Side-chain swaps in a minibinder against a CHRD domain-containing protein

The target was a CHRD domain-containing protein from Flavobacteriaceae.

Target sequence: MKTYIKQISILFFLLIITSCESDKLEAITTAADGGGTLTSYIAYTIDATDPSGTNVYGRVVFWKNSLEQTLVQISVYNTETAEIYPALLLEGAIGSEITTLEDLGTVSGDTGELSDSKFYVISDTTFYDSILTLDAHISIYLNTIDGTLIAEGGLGSNAEPVEQN

Starting binder sequence: GNPPETPEEEYQYAYEEGSLEDRLKIRIVEPLLNFVDAFEAYIEEIAPDDEELIKLLEETKKIIAKIIKIIFNQ

Structure prediction before any mutation:
């Protein structure tokens, strides 16, 4: 009787140790459904400039975190592997202004997402609350910002959000 | 890949489908943001008049904001 209790205790302790190792990799909270920190967002479409050709299109999502930073997420389809796609947040409606508000870096043709990170951070704590009235648009280019305009989408005062929470 | 149905699914897709580097960045950032939320909740519910804790949280939030900007904008 006492011998079984000691053996069961040792076995239980070993299970806890192995769970700790696994939990270090698995215990990180999921971000999307209950991470608790990225629950507010505003999303807009990014439309292909040539739907019958390359047809690169997708969505931009602006997330507010609990520090009032804005995280910008881009997801696009039909990108060509090994190519890069510079992305800019520009002042004004599509076709009117080329003043850059934010240089978002590049979208990877391999993933359809931002190359350096999945998110670009805008630290201005007033930016998120301004998005719905911001006079701006997104442009995505092939290779360089002087290159072919592949996709674009209005936002703020220039479009209605496709989704908002 | 397949188009995500919702922004939440886009976030989860990026979290699970990203490179090892991208996944590690999120794994640093998410606990930091959860910590800030928990700390704010503690002050709000338990210690609303503790000026020292409020000040420490504000200083901590500034450090965390810099970490998040550096990690993601690099």
């Amino acid at each position: 009787m006492k011998t079984y209790i000691k053996q069961i205790s040792i076995l239980f302790f070993l299970l806890i140790i192995t769970s700790c190792e696994s939990d270090k990799l698995e215990a990180i909270t999921t971000a999307a459904d209950g991470g608790g920190t990225l629950t507010s967002y505003i999303a807009y479409t990014i439309d292909a400039t040539d739907p019958s050709g390359t047809n690169v299109y997708g969505r931009v999502v602006f997330w507010k975190n609990s520090l009032e930073q804005t995280l910008v997420q881009i997801s696009v389809y039909n990108t060509e592997t090994a190519e890069i796609y510079p992305a800019l947040l520009l002042e004004g409606a599509i076709g009117s202004e080329i003043t850059t508000l934010e240089d978002l870096g590049t979208v990877s043709g391999d993933t359809g997402e931002l190359s350096d990170s999945k998110f670009y951070v805008i630290s201005d704590t007033t930016f998120y609350d301004s998005i719905l009235t911001l006079d701006a648009h997104i442009s995505i280019y092939l290779n360089t910002i002087d290159g072919t305009l592949i996709a674009e989408g209005g936002l703020g005062s220039n479009a209605e959000p496709v989704e908002q929470n | 890949g397949n188009p995500p149905e919702t922004p939440e699914e886009e976030y989860q897709y990026a979290y699970e489908e990203g490179s090892l580097e991208d996944r590690l960045k999120i794994r640093i950032v998410e606990p930091l943001l959860n910590f800030v939320d928990a700390f704010e909740a503690y002050i709000e519910e338990i210690a609303p008049d503790d000026e020292e804790l409020i000040k420490l949280l504000e200083e901590t939030k500034k450090i965390i904001a810099k970490i998040i900007k550096i990690i993601f904008n690099q």

All structures here were modeled, and every verdict on binding is a prediction drawn from them, not a measurement.

The first mutant, P3I/E10Q/I43V/I70K, was predicted to be beneficial and became the working design. In the binder's N-terminal loop, P3 had rested on target Y77, while I3 also reached Y57 and G58. Binder Q10 traded a salt bridge with target R59 for a hydrogen bond and settled against Q73 and S75. Binder positions 43 and 70 stayed off the interface, so the broader packing at 3 and 10 was the likelier cause, though no swap was isolated.

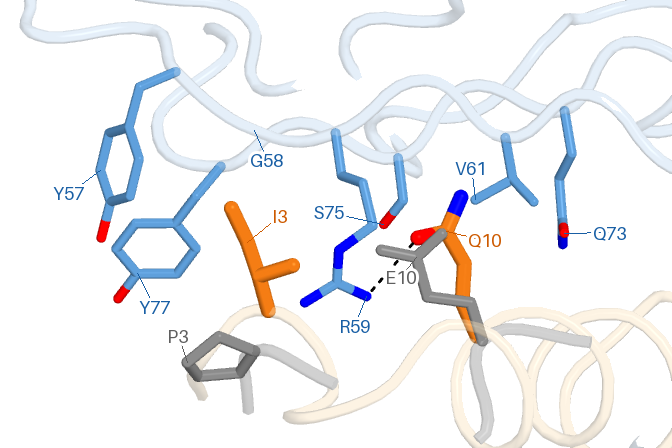
E10Q and P3I, with old side chains gray, new ones orange, and target residues including Y57, R59, Q73 and Y77 blue. Here and below, any dashes link polar atoms that lie close in one sampled model; the text goes by what most predictions agree on, which may be fewer bonds.

Y11F/Q12H/K69H/N73W scored far below the working design and could not be placed reliably on the target. Binder Y11 had lain against target A32, L38, W63 and F119, and binder Q12 had grazed target D33. Binder K69 and N73 had both met target V121, with N73 hydrogen bonding to its backbone. Losing the tyrosine hydroxyl or the asparagine amide may have mattered.

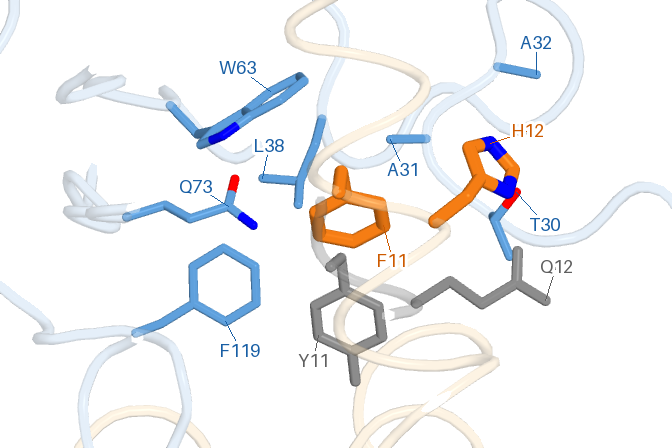
Y11F and Q12H near target A32, L38, W63 and F119.

R27K/L53I was a better predicted binder, and both swaps were kept. Neither position held a lasting contact with the target before or after. New hydrogen bonds appeared elsewhere, from the backbone of binder G1 and N2 to target T111 and S75 respectively, but the contacts did not show how these conservative swaps produced them.

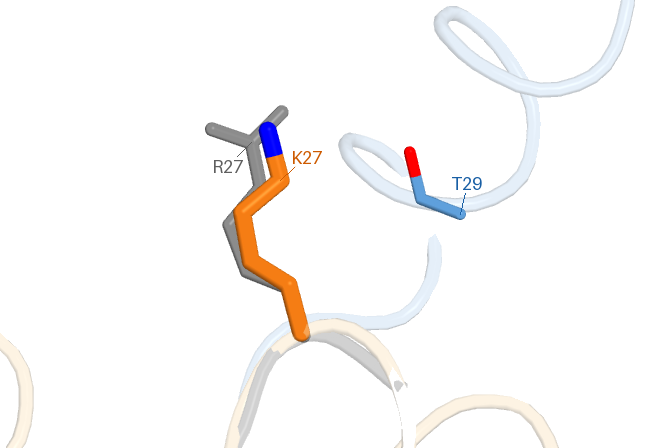
R27K near target T29, with the old binder laid onto the new pose.

E5D/A65V was computed to be strongly unfavorable and gave no dependable model of the complex. Binder E5 had only brushed target R59, whereas the backbone of binder A65, in helix 3, had hydrogen bonded to target Q69. Valine is branched near the backbone and suits a helix less well than alanine, which could have disturbed that bond.

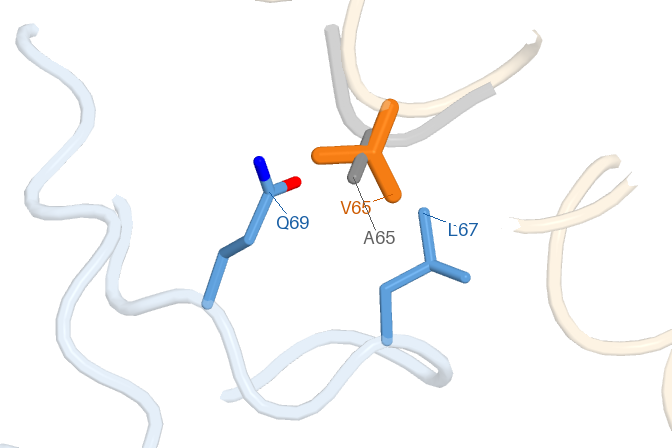
A65V beside target L67 and Q69, with the mutant laid onto the earlier pose.

The mutant Q10M/G18E/N34G/I64Y was expected to reduce affinity sharply. Binder M10 spread across target R59, V61 and Q73 through S75, but gave up the hydrogen bond to R59. Binder E18 and G34 lost touch with target K118 and T37 respectively, and binder Y64 only skimmed target L67, where isoleucine had fitted closely. The pose shifted as well, so several losses may have added up.

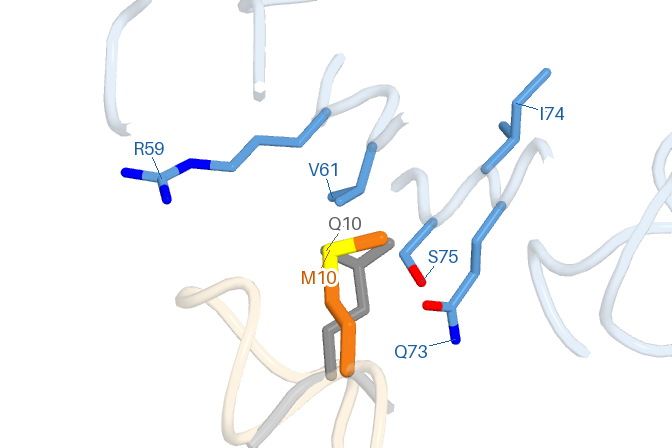
Q10M among target R59, V61, Q73, I74 and S75.

P4F/P7M was a poorer predicted binder. Binder P7, in helix 1, had nestled against target Y41, R59, V61, W63 and E163, but methionine reached only L38 and W63. The backbone hydrogen bond at binder position 4 moved from target R59 to Q164 as the binder changed position. Proline restricts the backbone, and these two may have held the N-terminal segment against the target's strands.

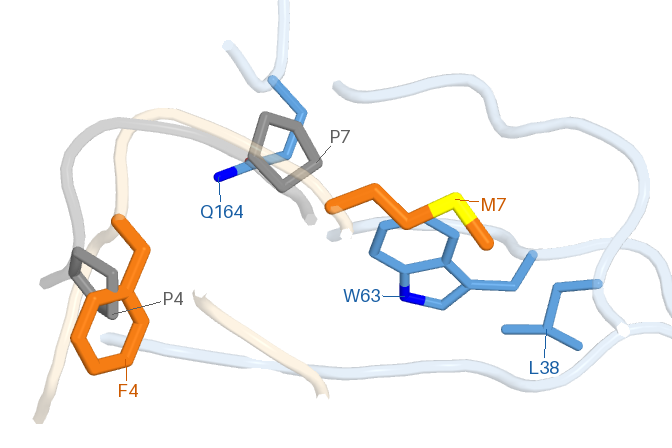
P7M and P4F with target L38, W63 and Q164, the old binder superposed on the new pose.

E17Q was expected to enhance affinity and was carried forward. This helix 1 position made no stable contact in either form. Elsewhere, binder Y15 and V36 picked up target A27 and S66 respectively, while the hydrogen bonds from binder G1 and N2 disappeared. Removing a negative charge may suit this acidic target, but no direct contact accounted for the gain.

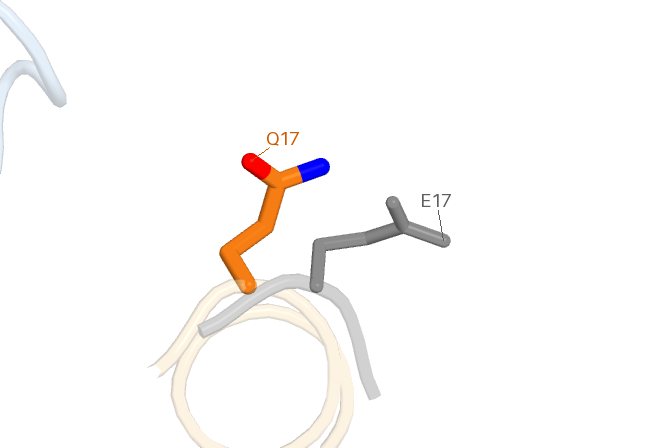
E17Q, with no target residue near enough to draw.

I3P was predicted to be strongly deleterious. Binder I3 had covered target G58, R59, V76 and Y77, and proline retained only Y77. Binder L33 also lost target L38, and binder V36 lost target S66. This lone reversion isolated position 3 and suggested that isoleucine's longer hydrophobic reach helped anchor the loop.

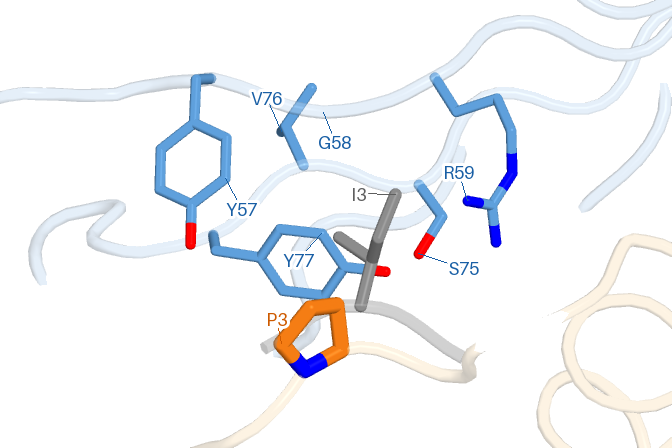
I3P beside target Y57 through R59 and S75 through Y77.

K27R/I28L/P31A/L57F scored above the working design and replaced it, restoring the original arginine at binder position 27. None of the new side chains engaged the target consistently, and binder Y15, N34 and V36 each lost some packing, so the contacts did not explain the result. Removing a proline from helix 2, or improving the binder's internal packing, may have steadied the fold.

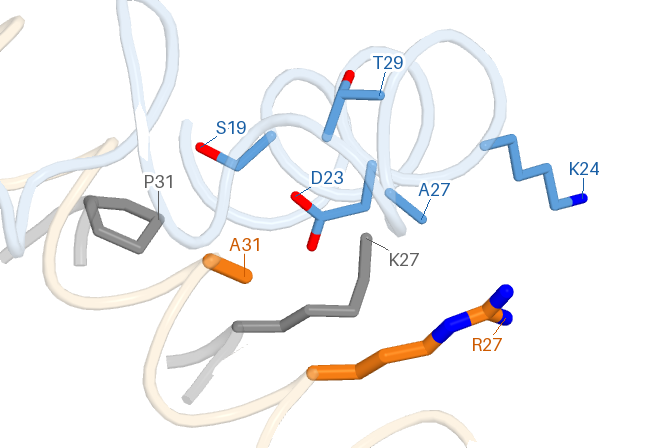
K27R and P31A with target S19, D23, K24, A27 and T29.

E5R/A14Q/D22A/L33M was a much poorer predicted binder. Binder A22 still touched target K118 but could not form aspartate's salt bridge. Binder M33 kept target T37 and N65 while losing L38 and L67. The backbone bond at binder position 5 switched from target R59 to Y77, and binder Q14 gained a hydrogen bond to target E113, apparently too little to offset the losses.

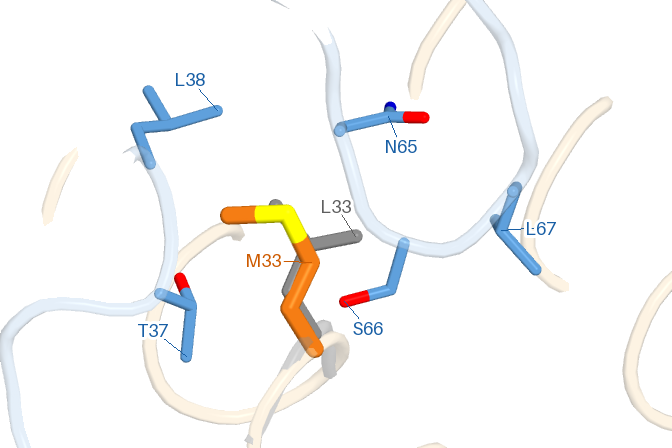
L33M among target T37, L38, N65, S66 and L67.

For A31Y/I68Q, the computed effect was strongly unfavorable. Binder Y31 found no steady partner. Binder I68 had sat loosely by target N65, L67, Q69 and V121, and glutamine hydrogen bonded to N65 and Q69 while leaning on L71 and V121. However, binder I64 lost target L67, and binder A65 lost its bond to target Q69. The new polar contacts may have come at the expense of helix 3's existing fit.

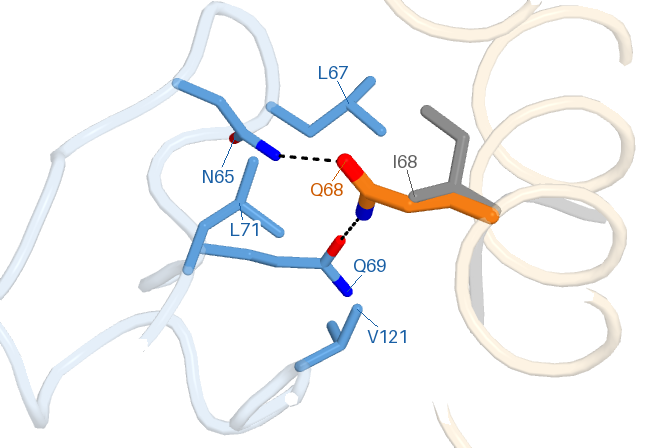
I68Q with target N65, L67, Q69, L71 and V121.

A14H/A31Y/L33T/A65D scored far below the working design. The smaller, more polar T33 of the binder held only target T37, giving up L38, N65 and L67. Binder H14 hydrogen bonded to target E113, binder D65 bonded to target Q69 and S123, and binder Y31 grazed target A27 and T30. The pose moved, and binder I3 left target Y57 and G58. Again, added hydrogen bonds seemed a poor exchange for lost packing.

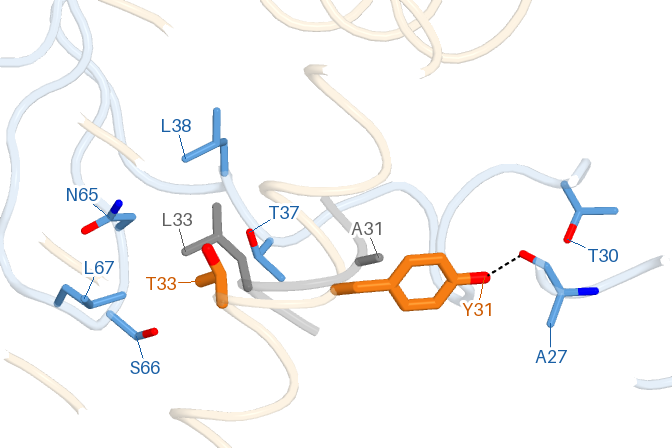
L33T and A31Y near target A27, T30, T37, L38, N65 and L67.

I3P/Q10E/I53L/K70I, which restored four starting residues, was predicted to be deleterious. In an altered pose, binder E10 regained the salt bridge with target R59 and hydrogen bonded to Y77, but binder P3 again reached only target Y77. Binder positions 53 and 70 remained off the interface. Proline at 3 was the likeliest cause, although the penalty was smaller than for I3P alone in an earlier working design.

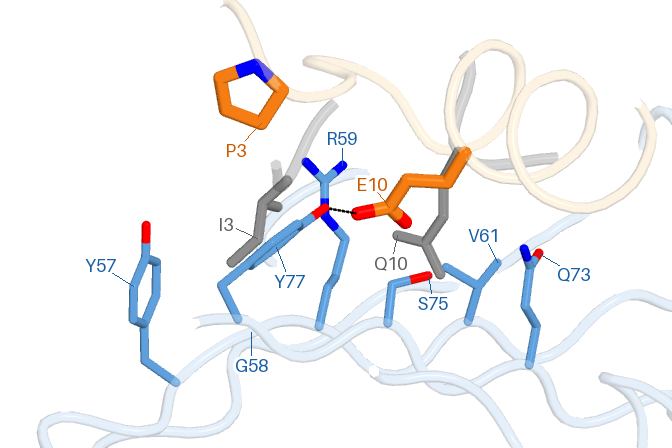
Q10E and I3P with target Y57, R59, Q73, S75 and Y77.

With Y11A/F35H/L56F/I68A, affinity was expected to fall steeply, and no trustworthy bound arrangement emerged. Alanine at binder position 11 removed the ring that had met target L38, W63 and F119, a plausible cause. Binder I68 had made only glancing contacts, and binder F35 and L56 no persistent ones, but those swaps could have disrupted the fold.

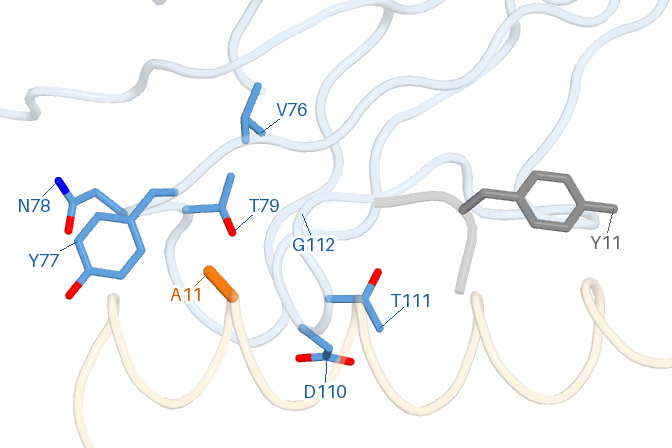
Y11A with target V76 through T79 and D110 through G112, the mutant superposed on the earlier pose.

R27G/E52N was predicted to be neutral, and the working design stayed as it was. Neither original side chain had a firm partner on the target. Binder G27 came lightly against target I28, and binder N52 stayed clear. Binder E30 and N34 gained contacts with target T37, with no evident net benefit.

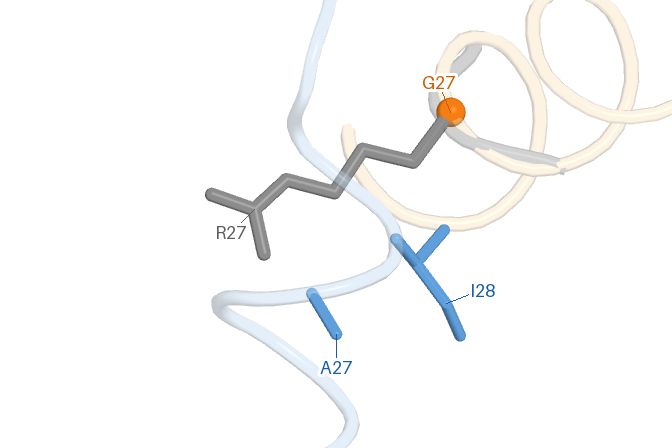
R27G beside target A27 and I28.

E30K was computed to be unfavorable. Binder E30, in helix 2, had no stable contact in the working design, whereas lysine lay against target I28. That added contact did not explain the decline. Glutamate had hydrogen bonded to target T37 in some other models, so the charge reversal may have removed an intermittent interaction.

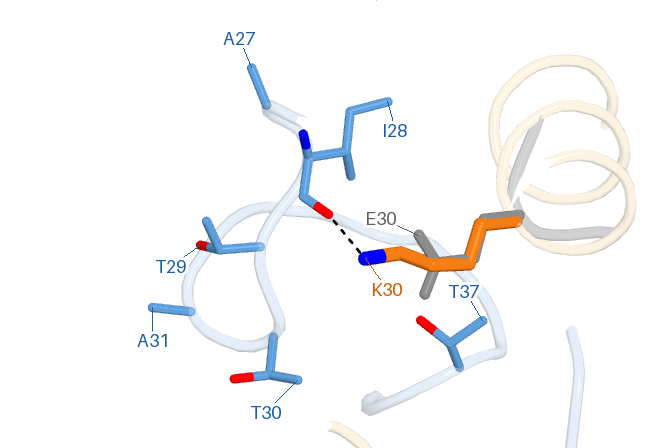
E30K near target A27 through A31 and T37.

The mutant G18W/R27M/L33N/F72W was a far poorer predicted binder. Binder N33 hydrogen bonded to target T37 and S66 but abandoned L38, N65 and L67. Binder W72 kept target F119 and V121 and lost L71. Binder W18 reached target E113, K118 and F119, while binder M27 stayed unengaged, and the binder sat differently overall. Every replacement of binder L33 had now accompanied a large drop, though always alongside other swaps.

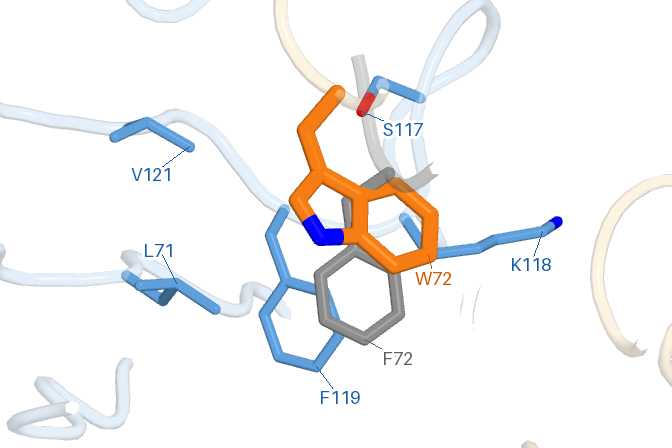
F72W among target L71, S117, K118, F119 and V121.

E5D scored about level with the working design and was not adopted. The backbone hydrogen bond from binder E5 to target R59 faded to a light touch, suggesting that it was dispensable. This pointed to A65V as the likely problem in E5D/A65V, although the working design had changed in between.

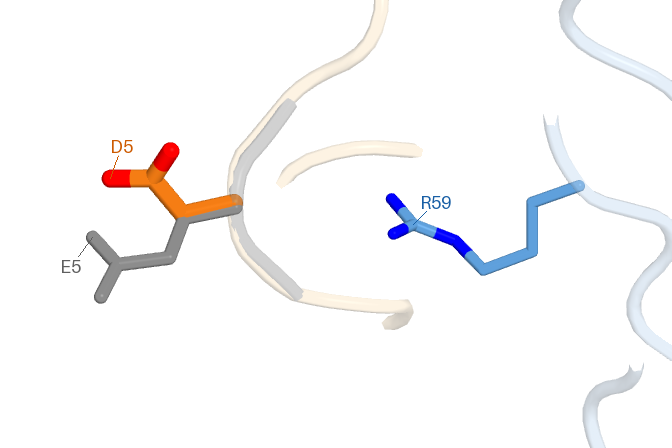
E5D beside target R59.

E5I/I71Y was expected to reduce affinity. Binder I5 kept the backbone bond to target R59, and binder Y71 turned a faint contact with target S117 into a backbone hydrogen bond. Contacts were also gained at target S75 and T37. However, binder I3 lost target Y57, binder P4 lost its bond to target R59, and binder Q10 no longer lay against target Q73. A looser N-terminal region may have outweighed the gains.

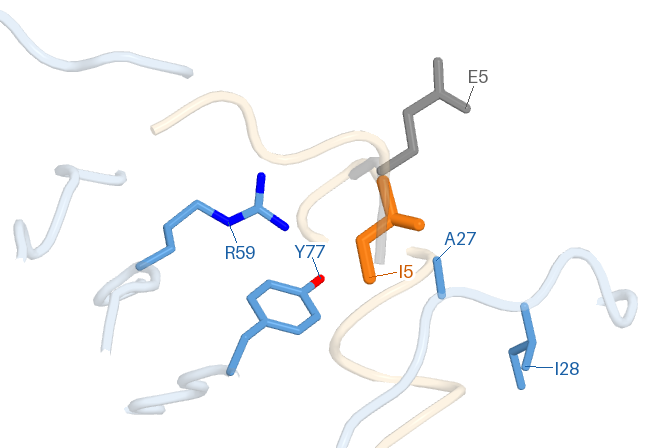
E5I with target A27, I28, R59 and Y77.

The best design was the one produced by K27R/I28L/P31A/L57F. Relative to the start it carried P3I/E10Q/E17Q/I28L/P31A/I43V/L53I/L57F/I70K, and it was a far better predicted binder, with a confidently modeled interface.

Final binder sequence: GNIPETPEEQYQYAYEQGSLEDRLKIRLVEALLNFVDAFEAYVEEIAPDDEEIIKLFEETKKIIAKIIKKIFNQ

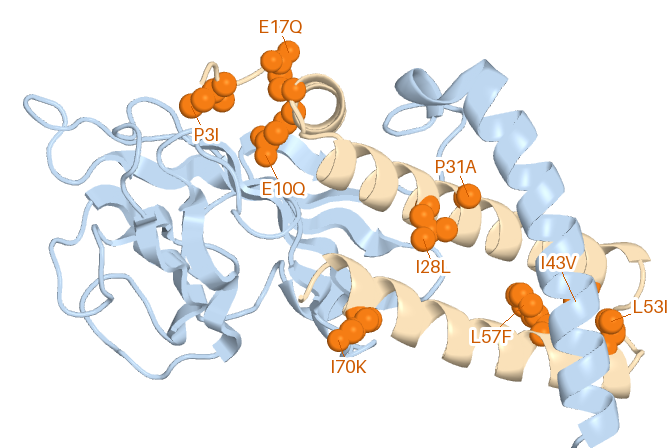
The whole final complex, with the target pale blue, the binder pale orange, and side chains that differ from the start as orange spheres.

Against this target, the predictions favored a binder whose N-terminal segment lay closely along the surface around target R59. The clearest evidence was for isoleucine over proline at binder position 3, covering target Y57, G58, V76 and Y77. Grouped swaps also supported keeping the binder's rigid P4 and P7, a glutamine at 10 to hydrogen bond with target R59, and a tyrosine at 11 against target L38, W63 and F119.

Along helices 2 and 3, the favored design was largely hydrophobic at the interface. Binder L33, V36 and I64 gathered around target L67, and binder F72 met target L71, F119 and V121. Binder D22 formed a salt bridge with target K118, the small binder A65 bonded through its backbone to target Q69, and binder N73, just past helix 3, bonded to the backbone of target V121. None of these positions was tested alone. Away from the interface, the predictions preferred glutamine to glutamate at binder position 17, and possibly alanine to proline at 31.

The binder swaps most clearly disfavored were I3P and E30K. With less certainty, the predictions also argued against replacing L33, enlarging A65 or making I68 polar. Extra hydrogen bonds repeatedly failed to improve predicted binding when existing hydrophobic packing was lost with them.